User: What is the starting design, and how does it sit on its target?

Advisor: It is a 92-residue minibinder against the molybdenum cofactor biosynthesis protein MoaE from an unclassified Salinisphaera.

Target, possibly one domain of the protein: MPQPPAHQRLSDEPLDLGTLIAASEGPGFGAMVVFTGTVRADNQGKTVTGLSYSAYRPLAESSLADIEARAAAEHPGTRVLTQHRLGDLVVGDTSVAVVARAGHRAEAFAAARWAIEALKKEVPVFKLEHYADGSQAYLDGCSLNQDSTS

Starting binder: SVLEELLEKGKELLKEGRAAEALEKFEEYVEIGAKRYPRSRSFFESMERVIKGFLEEPGGNNDNPEIKENARILLKTLEFKVKIVKEEEANQ

The two are predicted to dock like this:
């Protein structure tokens, strides 16, 4: 059985969900769950106009790879691929994508949920938000974390 | 060991004012150590101190703001790893 093509886990370019979905394919998978995180306009009474994601790429890459491997171990018969955008994003851009494949839908949802929670906790990607008034705020870690520092 | 050699070489380069090369050695140290000790709190705290020292050295990184920013991102990453490992220990 040929190895699936290596997927890019960190990207400076807009995420290509179609390519990620194709990289996840396999003959035994009857179900797929796709999750995306998207840059939103609303945060803490200021209008967000964009943001920048930065990472120490080798450790962020290995964190994503570890999550993918652990998802498969925790949910046998599943495949999880993840991708996170770095650099400058605008409102509406996709910052993170998760594709989970399984034989059946219950397992695909379970693997996706597990991976989403692991991403929130463990991936060292750092966010700098840009606001309409020209100010900026630096936020700690995890791209899926909704916590604000106040 | 490879880790000790990388650390010593990075420190030597930093004393010589070769900040970019020093950071490369510290990055190698971090990458190898993180693979070898992926859940070691003491190792990540040790790496955190190395990078913090790099950033505090007055002559080593003044001439290139990109090198400083790369080191700051690495430091934040190491702080994040320490936080995660501490949380895992507390939840045992």
């Amino acid at each position: 059985m040929p190895q699936p093509p290596a997927h890019q886990r960190l990207s400076d370019e807009p995420l290509d969900l179609g390519t990620l979905i194709a990289a996840s394919e396999g003959p035994g998978f009857g179900a797929m769950v796709v999750f995306t995180g998207t840059v939103r306009a609303d945060n803490q009474g200021k209008t967000v106009t964009g943001l920048s994601y930065s990472a120490y790429r080798p450790l962020a890459e290995s964190s994503l790879a570890d999550i993918e491997a652990r998802a498969a171990a925790e949910h046998p018969g599943t495949r999880v691929l993840t991708q996170h955008r770095l650099g400058d994003l605008v409102v509406g851009d996709t910052s993170v994508a998760v594709v989970a494949r399984a034989g059946h839908r219950a397992e695909a949802f379970a693997a996706a949920r597990w991976a989403i929670e692991a991403l929130k906790k463990e991936v060292p990607v750092f966010k700098l938000e840009h606001y309409a008034d020209g100010s900026q705020a630096y936020l700690d870690g995890c791209s899926l974390n909704q916590d604000s520092t106040s | 060991s490879v880790l000790e050699e990388l650390l010593e070489k990075g420190k030597e380069l930093l004393k010589e004012g070769r900040a970019a090369e020093a950071l490369e050695k510290f990055e190698e140290y971090v990458e190898i150590g993180a693979k070898r000790y992926p859940r070691s709190r003491s190792f990540f705290e040790s790496m955190e101190r190395v990078i913090k020292g790099f950033l505090e050295e007055p002559g080593g990184n003044n001439d290139n703001p990109e090198i400083k920013e790369n080191a700051r991102i690495l430091l934040k990453t190491l702080e994040f790893k320490v936080k995660i490992v501490k949380e895992e220990e507390a939840n045992q």

Every structure and binding effect here is computed, not measured. The binder's second helix sets Glu27 and Glu31 against the target's Tyr56, in a loop. Its fourth helix brings Ile73, Leu74 and Thr77 to the same tyrosine, Lys76 to the target's strand residues Phe126 and Tyr138, and Phe80 and Ile84 to the region around target Glu122. This design is the baseline until a mutant beats it.

User: What does Glu31→Lys + Phe80→His do?

Advisor: Glu31 hydrogen-bonds to target Tyr56 and touches Pro58, while Phe80 covers the target's Glu122 to Pro124 and Gly141. Predicted affinity falls. Lys31 keeps only Pro58, and His80 touches Pro124 and bonds to the backbone of Lys121 and Glu122. Those bonds may not repay the lost nonpolar cover, though either change could be responsible.

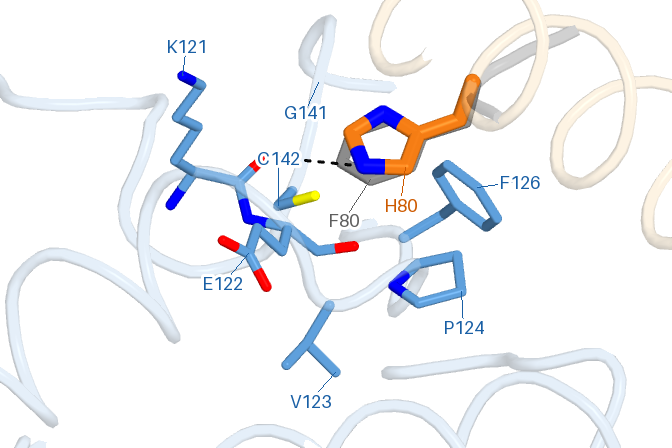
Phe80→His near target Glu122 and Pro124, with the old side chain gray, the new one orange and target residues blue. The close-ups each come from a single predicted structure, whose polar contacts are dashed; the text goes by what most predictions agree on, which may be fewer bonds.

User: And Glu31→Gln + Leu74→Asp?

Advisor: Both original residues lean on the target's Tyr56. Predicted affinity falls sharply, and no reliable binding arrangement emerges. Putting a charged aspartate against an aromatic ring is a plausible cause.

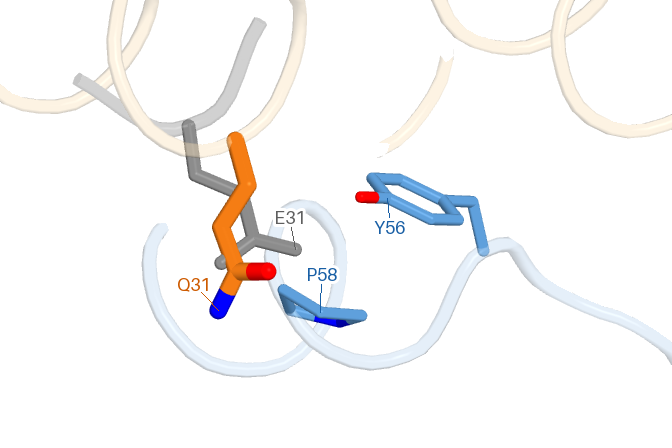
Glu31→Gln beside target Tyr56 and Pro58.

User: What about Leu74→Tyr + Thr77→Ile?

Advisor: Leu74 meets target Tyr56, and Thr77 nestles among Tyr56, Leu59 and Pro124. The result is a large fall in predicted affinity, with no trustworthy placement. The larger side chains may crowd the tyrosine.

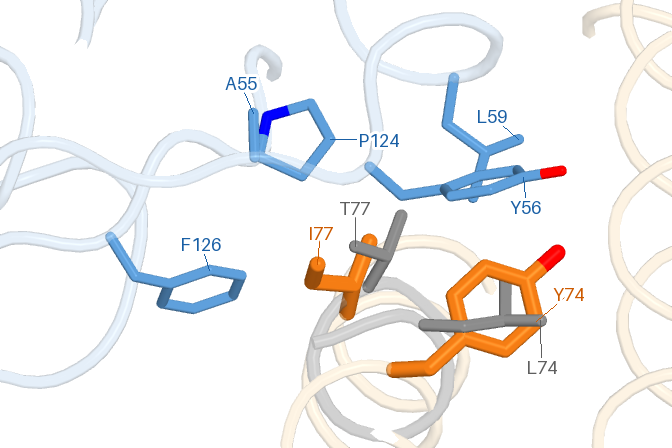
Leu74→Tyr + Thr77→Ile around target Tyr56, Leu59 and Pro124.

User: How does Thr77→Ser + Phe80→Lys fare?

Advisor: The original pair shares the target's Pro124. Predicted affinity falls. The binder shifts, Ser77 bonds to the backbone of target Tyr56, and Lys80 lies along Pro124 and Phe126, bonding to the Val125 backbone. Serine lacks threonine's methyl group and loses its packing, which may contribute.

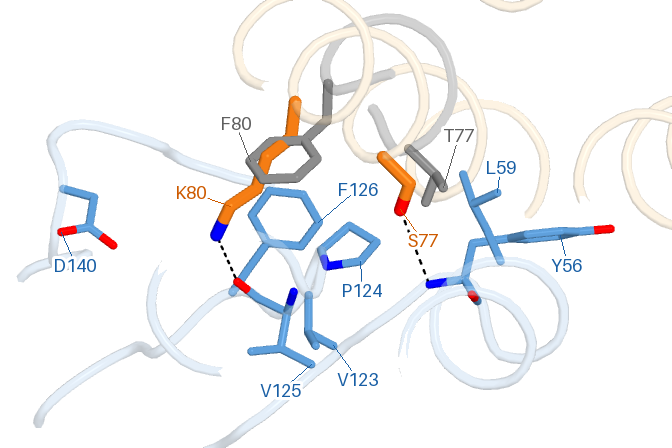
Thr77→Ser + Phe80→Lys near target Tyr56, Pro124 and Phe126.

User: What happens with Glu31→Gln + Ile84→Lys?

Advisor: Glu31 bonds to target Tyr56, and Ile84 rests on target Glu122. Predicted affinity holds about level, so the baseline stays. Gln31 preserves the glutamate's contacts, and Lys84 bonds to the target's Lys121 backbone. Glutamine seems tolerated, which points to Asp74 as the trouble in their earlier pairing.

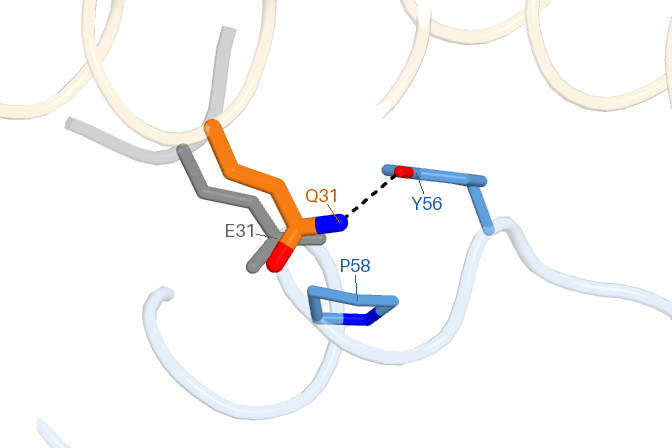
Glu31→Gln with target Tyr56 and Pro58.

User: And Glu27→Leu + Lys76→Tyr?

Advisor: Glu27 lies against target Tyr56, and Lys76 across target Phe126 and Tyr138. This mutant's predicted affinity falls. Both replacements keep those partners, and Leu27 adds a backbone hydrogen bond, while the binder's Glu31 lets go of Tyr56. The contacts offer no clear cause.

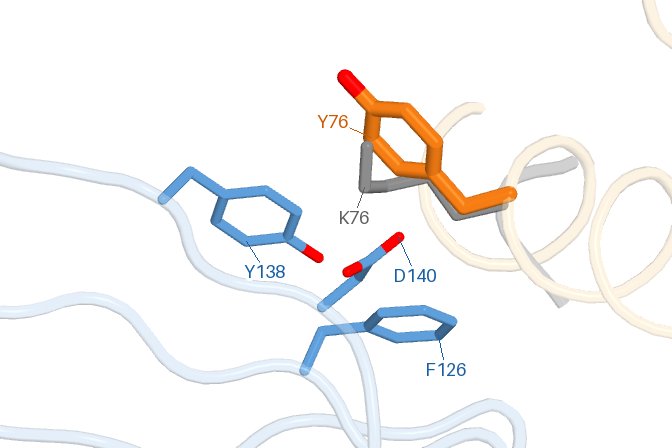
Lys76→Tyr beside target Phe126 and Tyr138.

User: What comes of Arg39→Phe + Leu74→Asn?

Advisor: Arg39, in a binder loop, is near the like-charged target Arg70, and Leu74 touches target Tyr56. Predicted affinity falls steeply, with no dependable model of the complex. Any relief from repulsion is probably outweighed by a polar group replacing the leucine.

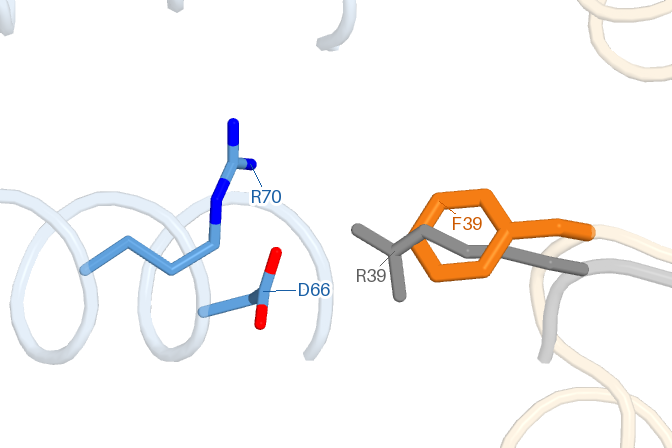
Arg39→Phe near target Asp66 and Arg70.

User: How about Ala34→Ile + Ile73→Val?

Advisor: Ala34 only grazes target Leu59, while Ile73 sits on the target's Ala55 and Tyr56. There is a fall in predicted affinity. Ile34 now presses on Leu59 and Val73 keeps both partners, so the contacts leave this unexplained.

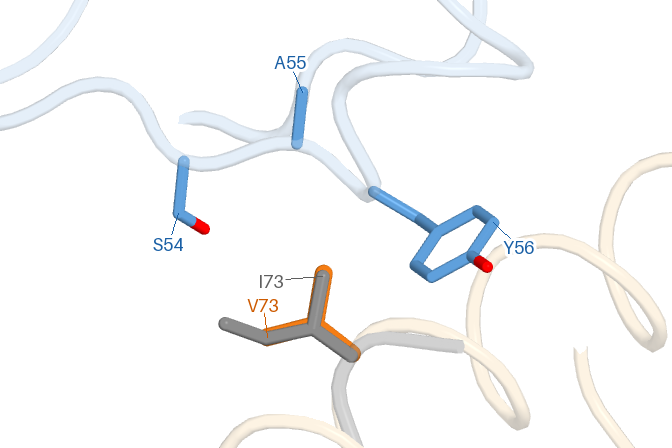
Ile73→Val beside target Ser54, Ala55 and Tyr56.

User: What does Val30→Ile + Phe80→Tyr give?

Advisor: Val30 just brushes target Leu59, and Phe80 covers the patch around target Pro124. Predicted affinity falls. Ile30 reaches Leu59, while Tyr80 bonds to the target's Lys121 backbone and leaves Val123 and Gly141. As with histidine and lysine, a polar group may suit this spot poorly.

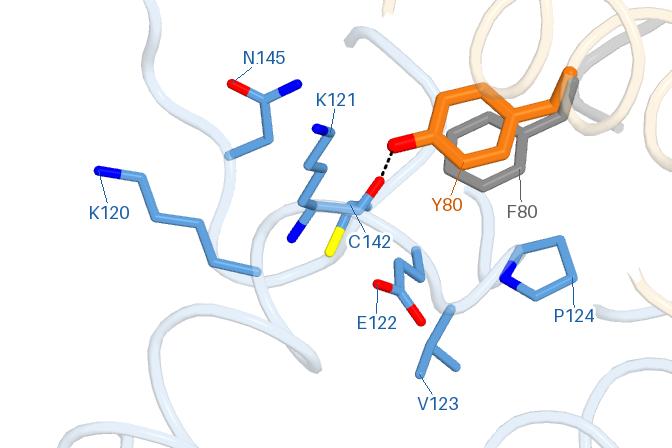
Phe80→Tyr near target Lys121, Glu122 and Pro124.

User: And Glu27→Asn + Leu74→Met?

Advisor: Both positions flank the target's Tyr56. Here predicted affinity falls. Asn27 hydrogen-bonds to the tyrosine and Met74 still touches it, but binder Glu31 loses hold of it. Methionine's nonpolar character may be why the binder still settles in place.

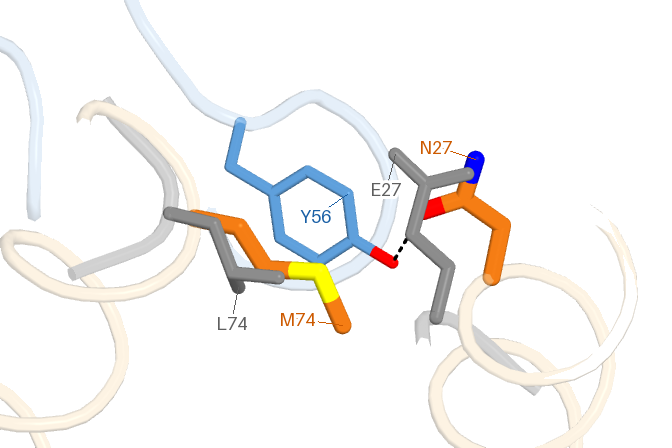
Glu27→Asn + Leu74→Met around target Tyr56.

User: What about Lys76→Phe + Thr77→Trp?

Advisor: Lys76 spans the target's Phe126 and Tyr138, and Thr77 meets its Tyr56, Leu59 and Pro124. Predicted affinity falls a long way. Phe76 keeps both aromatic partners, but Trp77 loses Tyr56, and binder Lys81 loses its hydrogen bond to target Ser63. Tryptophan is probably too bulky here.

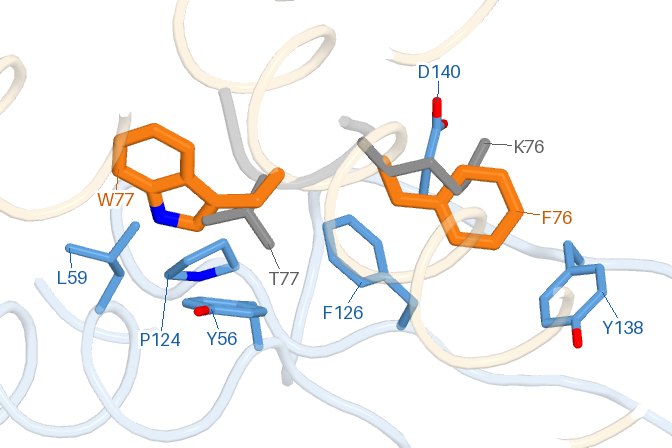
Lys76→Phe + Thr77→Trp among target Tyr56, Leu59, Phe126 and Tyr138.

User: How does Val30→Leu + Leu74→Gly turn out?

Advisor: Val30 is at the edge of target Leu59, and Leu74 against target Tyr56. Predicted affinity falls. Gly74 hardly reaches the tyrosine, while Leu30 contacts both it and Leu59. The longer leucine may partly cover the gap, though glycine also tends to destabilize helices.

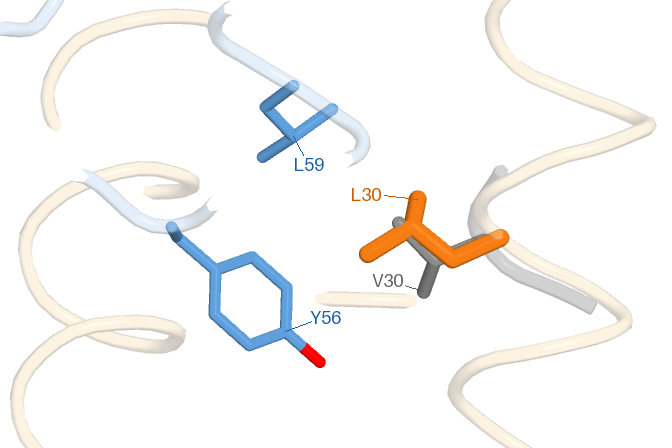
Val30→Leu beside target Tyr56 and Leu59.

User: And Glu27→Ser + Lys76→Thr?

Advisor: Glu27 contacts target Tyr56, and Lys76 the target's Phe126 and Tyr138. The fall in predicted affinity is large. Ser27 stays with Tyr56, but Thr76 reaches only Phe126. Threonine seems too short to span both rings.

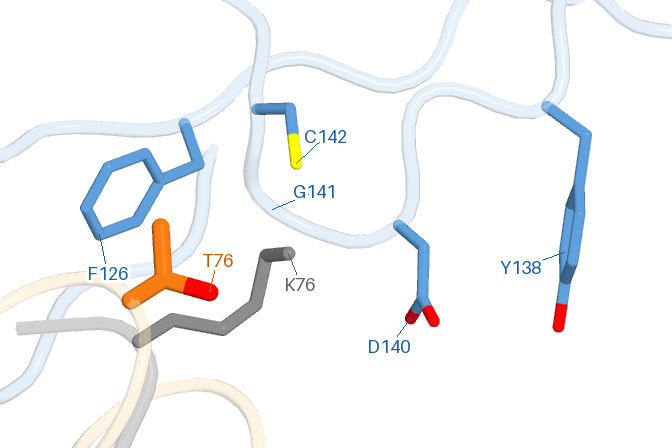
Lys76→Thr near target Phe126 and Tyr138.

User: What happens with Lys76→Met + Phe80→Ile?

Advisor: Lys76 lies on those same target rings, with Phe80 nearby over Pro124. Predicted affinity rises, and this mutant becomes the baseline. Met76 keeps both rings, Ile80 contacts the target's Pro124, Phe126 and Cys142, and binder Glu69 gains a hydrogen bond to Tyr138. Binder Glu31 releases Tyr56, so that bond appears dispensable. Methionine offers lysine's reach without its charge, and the pair probably fits this nonpolar surface better, though neither change can be credited alone.

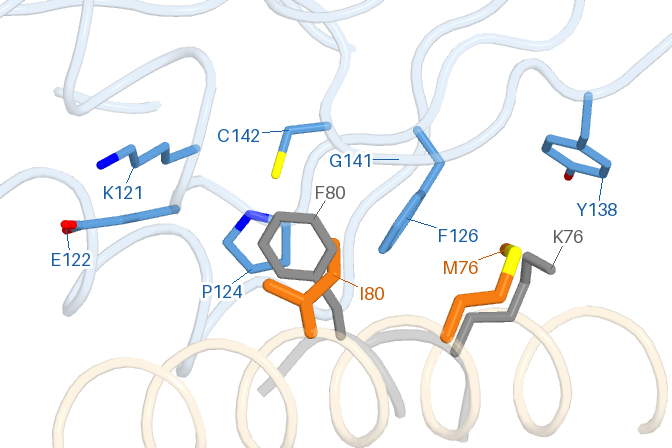
Lys76→Met + Phe80→Ile against target Pro124, Phe126 and Tyr138.

User: From there, what does Glu27→Met + Thr77→Phe do?

Advisor: Glu27 now has a backbone hydrogen bond with target Tyr56, and Thr77 still meets Tyr56, Leu59 and Pro124. Predicted affinity falls sharply. The binder moves, Met27 loses that bond, and Phe77 loses Tyr56. As with tryptophan, the ring probably forces the partners out of register.

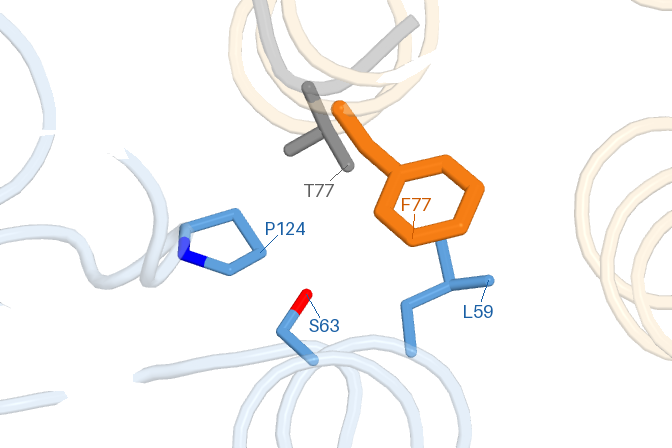
Thr77→Phe near target Leu59, Ser63 and Pro124.

User: How about Glu31→Lys + Glu88→Arg?

Advisor: In this baseline Glu31 touches only target Pro58, and Glu88 has no lasting partner. Predicted affinity rises, and both changes join the baseline. Lys31 keeps Pro58 and gains a backbone hydrogen bond with Tyr56. Arg88 forms salt bridges with the target's helical Asp66 and Glu122, despite the nearby Arg70. Matching those acids is the likeliest benefit, although its effect is not isolated.

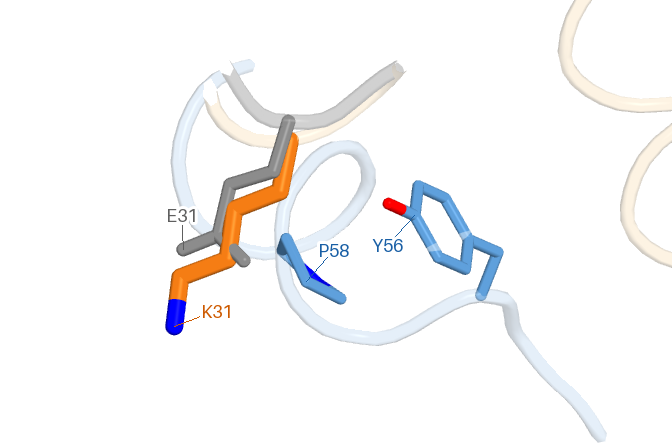
Glu31→Lys beside target Tyr56 and Pro58.

User: And Glu27→Val + Thr77→Val?

Advisor: Both original residues contact target Tyr56. Predicted affinity falls heavily, and no credible arrangement remains. Valine is about threonine's size, so bulk alone cannot explain it. The missing hydroxyl may matter, or the change at 27 may be responsible.

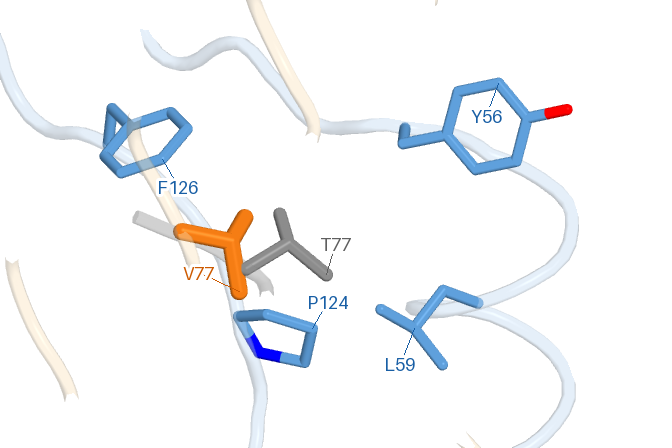
Thr77→Val among target Tyr56, Leu59 and Pro124.

User: What about Glu27→Arg + Glu87→Lys?

Advisor: Glu27 sits on target Tyr56, and Glu87 forms a salt bridge with target Lys121. Predicted affinity falls. Arg27 keeps its contacts, but Lys87 finds no stable partner, and the binder shifts, taking its Val30 and Ala34 off target Leu59. Turning an attraction into a like-charge pairing is the likely cost.

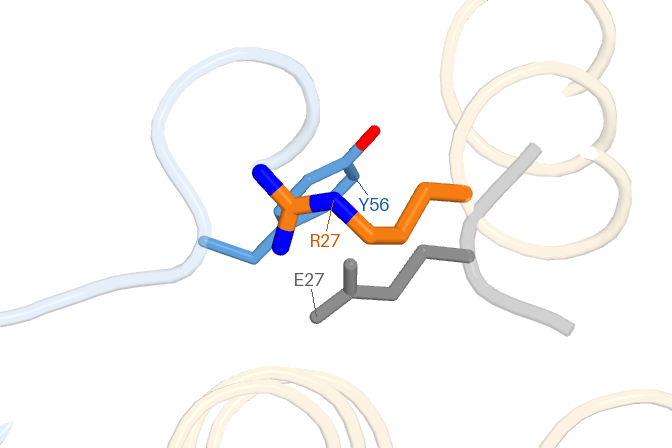
Glu27→Arg beside target Tyr56.

User: Which design comes out best, and what does this target want?

Advisor: The best carries Glu31→Lys + Lys76→Met + Phe80→Ile + Glu88→Arg. Its predicted affinity is far above the start's, and its interface is modelled with confidence.

Final binder: SVLEELLEKGKELLKEGRAAEALEKFEEYVKIGAKRYPRSRSFFESMERVIKGFLEEPGGNNDNPEIKENARILLMTLEIKVKIVKEREANQ

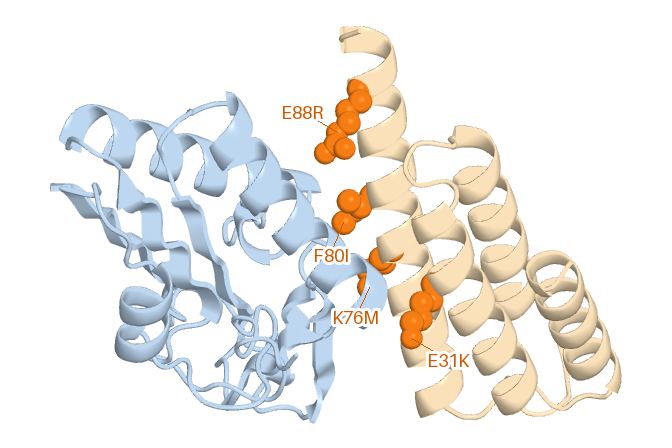
The final complex, with the target pale blue, the binder pale orange and side chains that differ from the start as orange spheres.

Since the changes come in pairs, preferences at single positions are inferences. The predictions favor enclosing the target's Tyr56 and Leu59 with the binder's Glu27, Val30, Ala34, Ile73, Leu74 and Thr77, with Lys31 alongside on Pro58. Position 74 seems to need a medium-sized nonpolar side chain and 77 a small one, with leucine and threonine unbeaten.

Over the target's Pro124, Phe126 and Tyr138, they favor a long, flexible, uncharged side chain at binder position 76 and a branched nonpolar one at 80. At the edge they favor complementary charges, with binder Arg88 facing Asp66 and Glu122, and binder Glu87 facing Lys121.

They argue against polar groups at binder positions 74 and 80, large rings at 77, a short side chain at 76 and a positive charge at 87.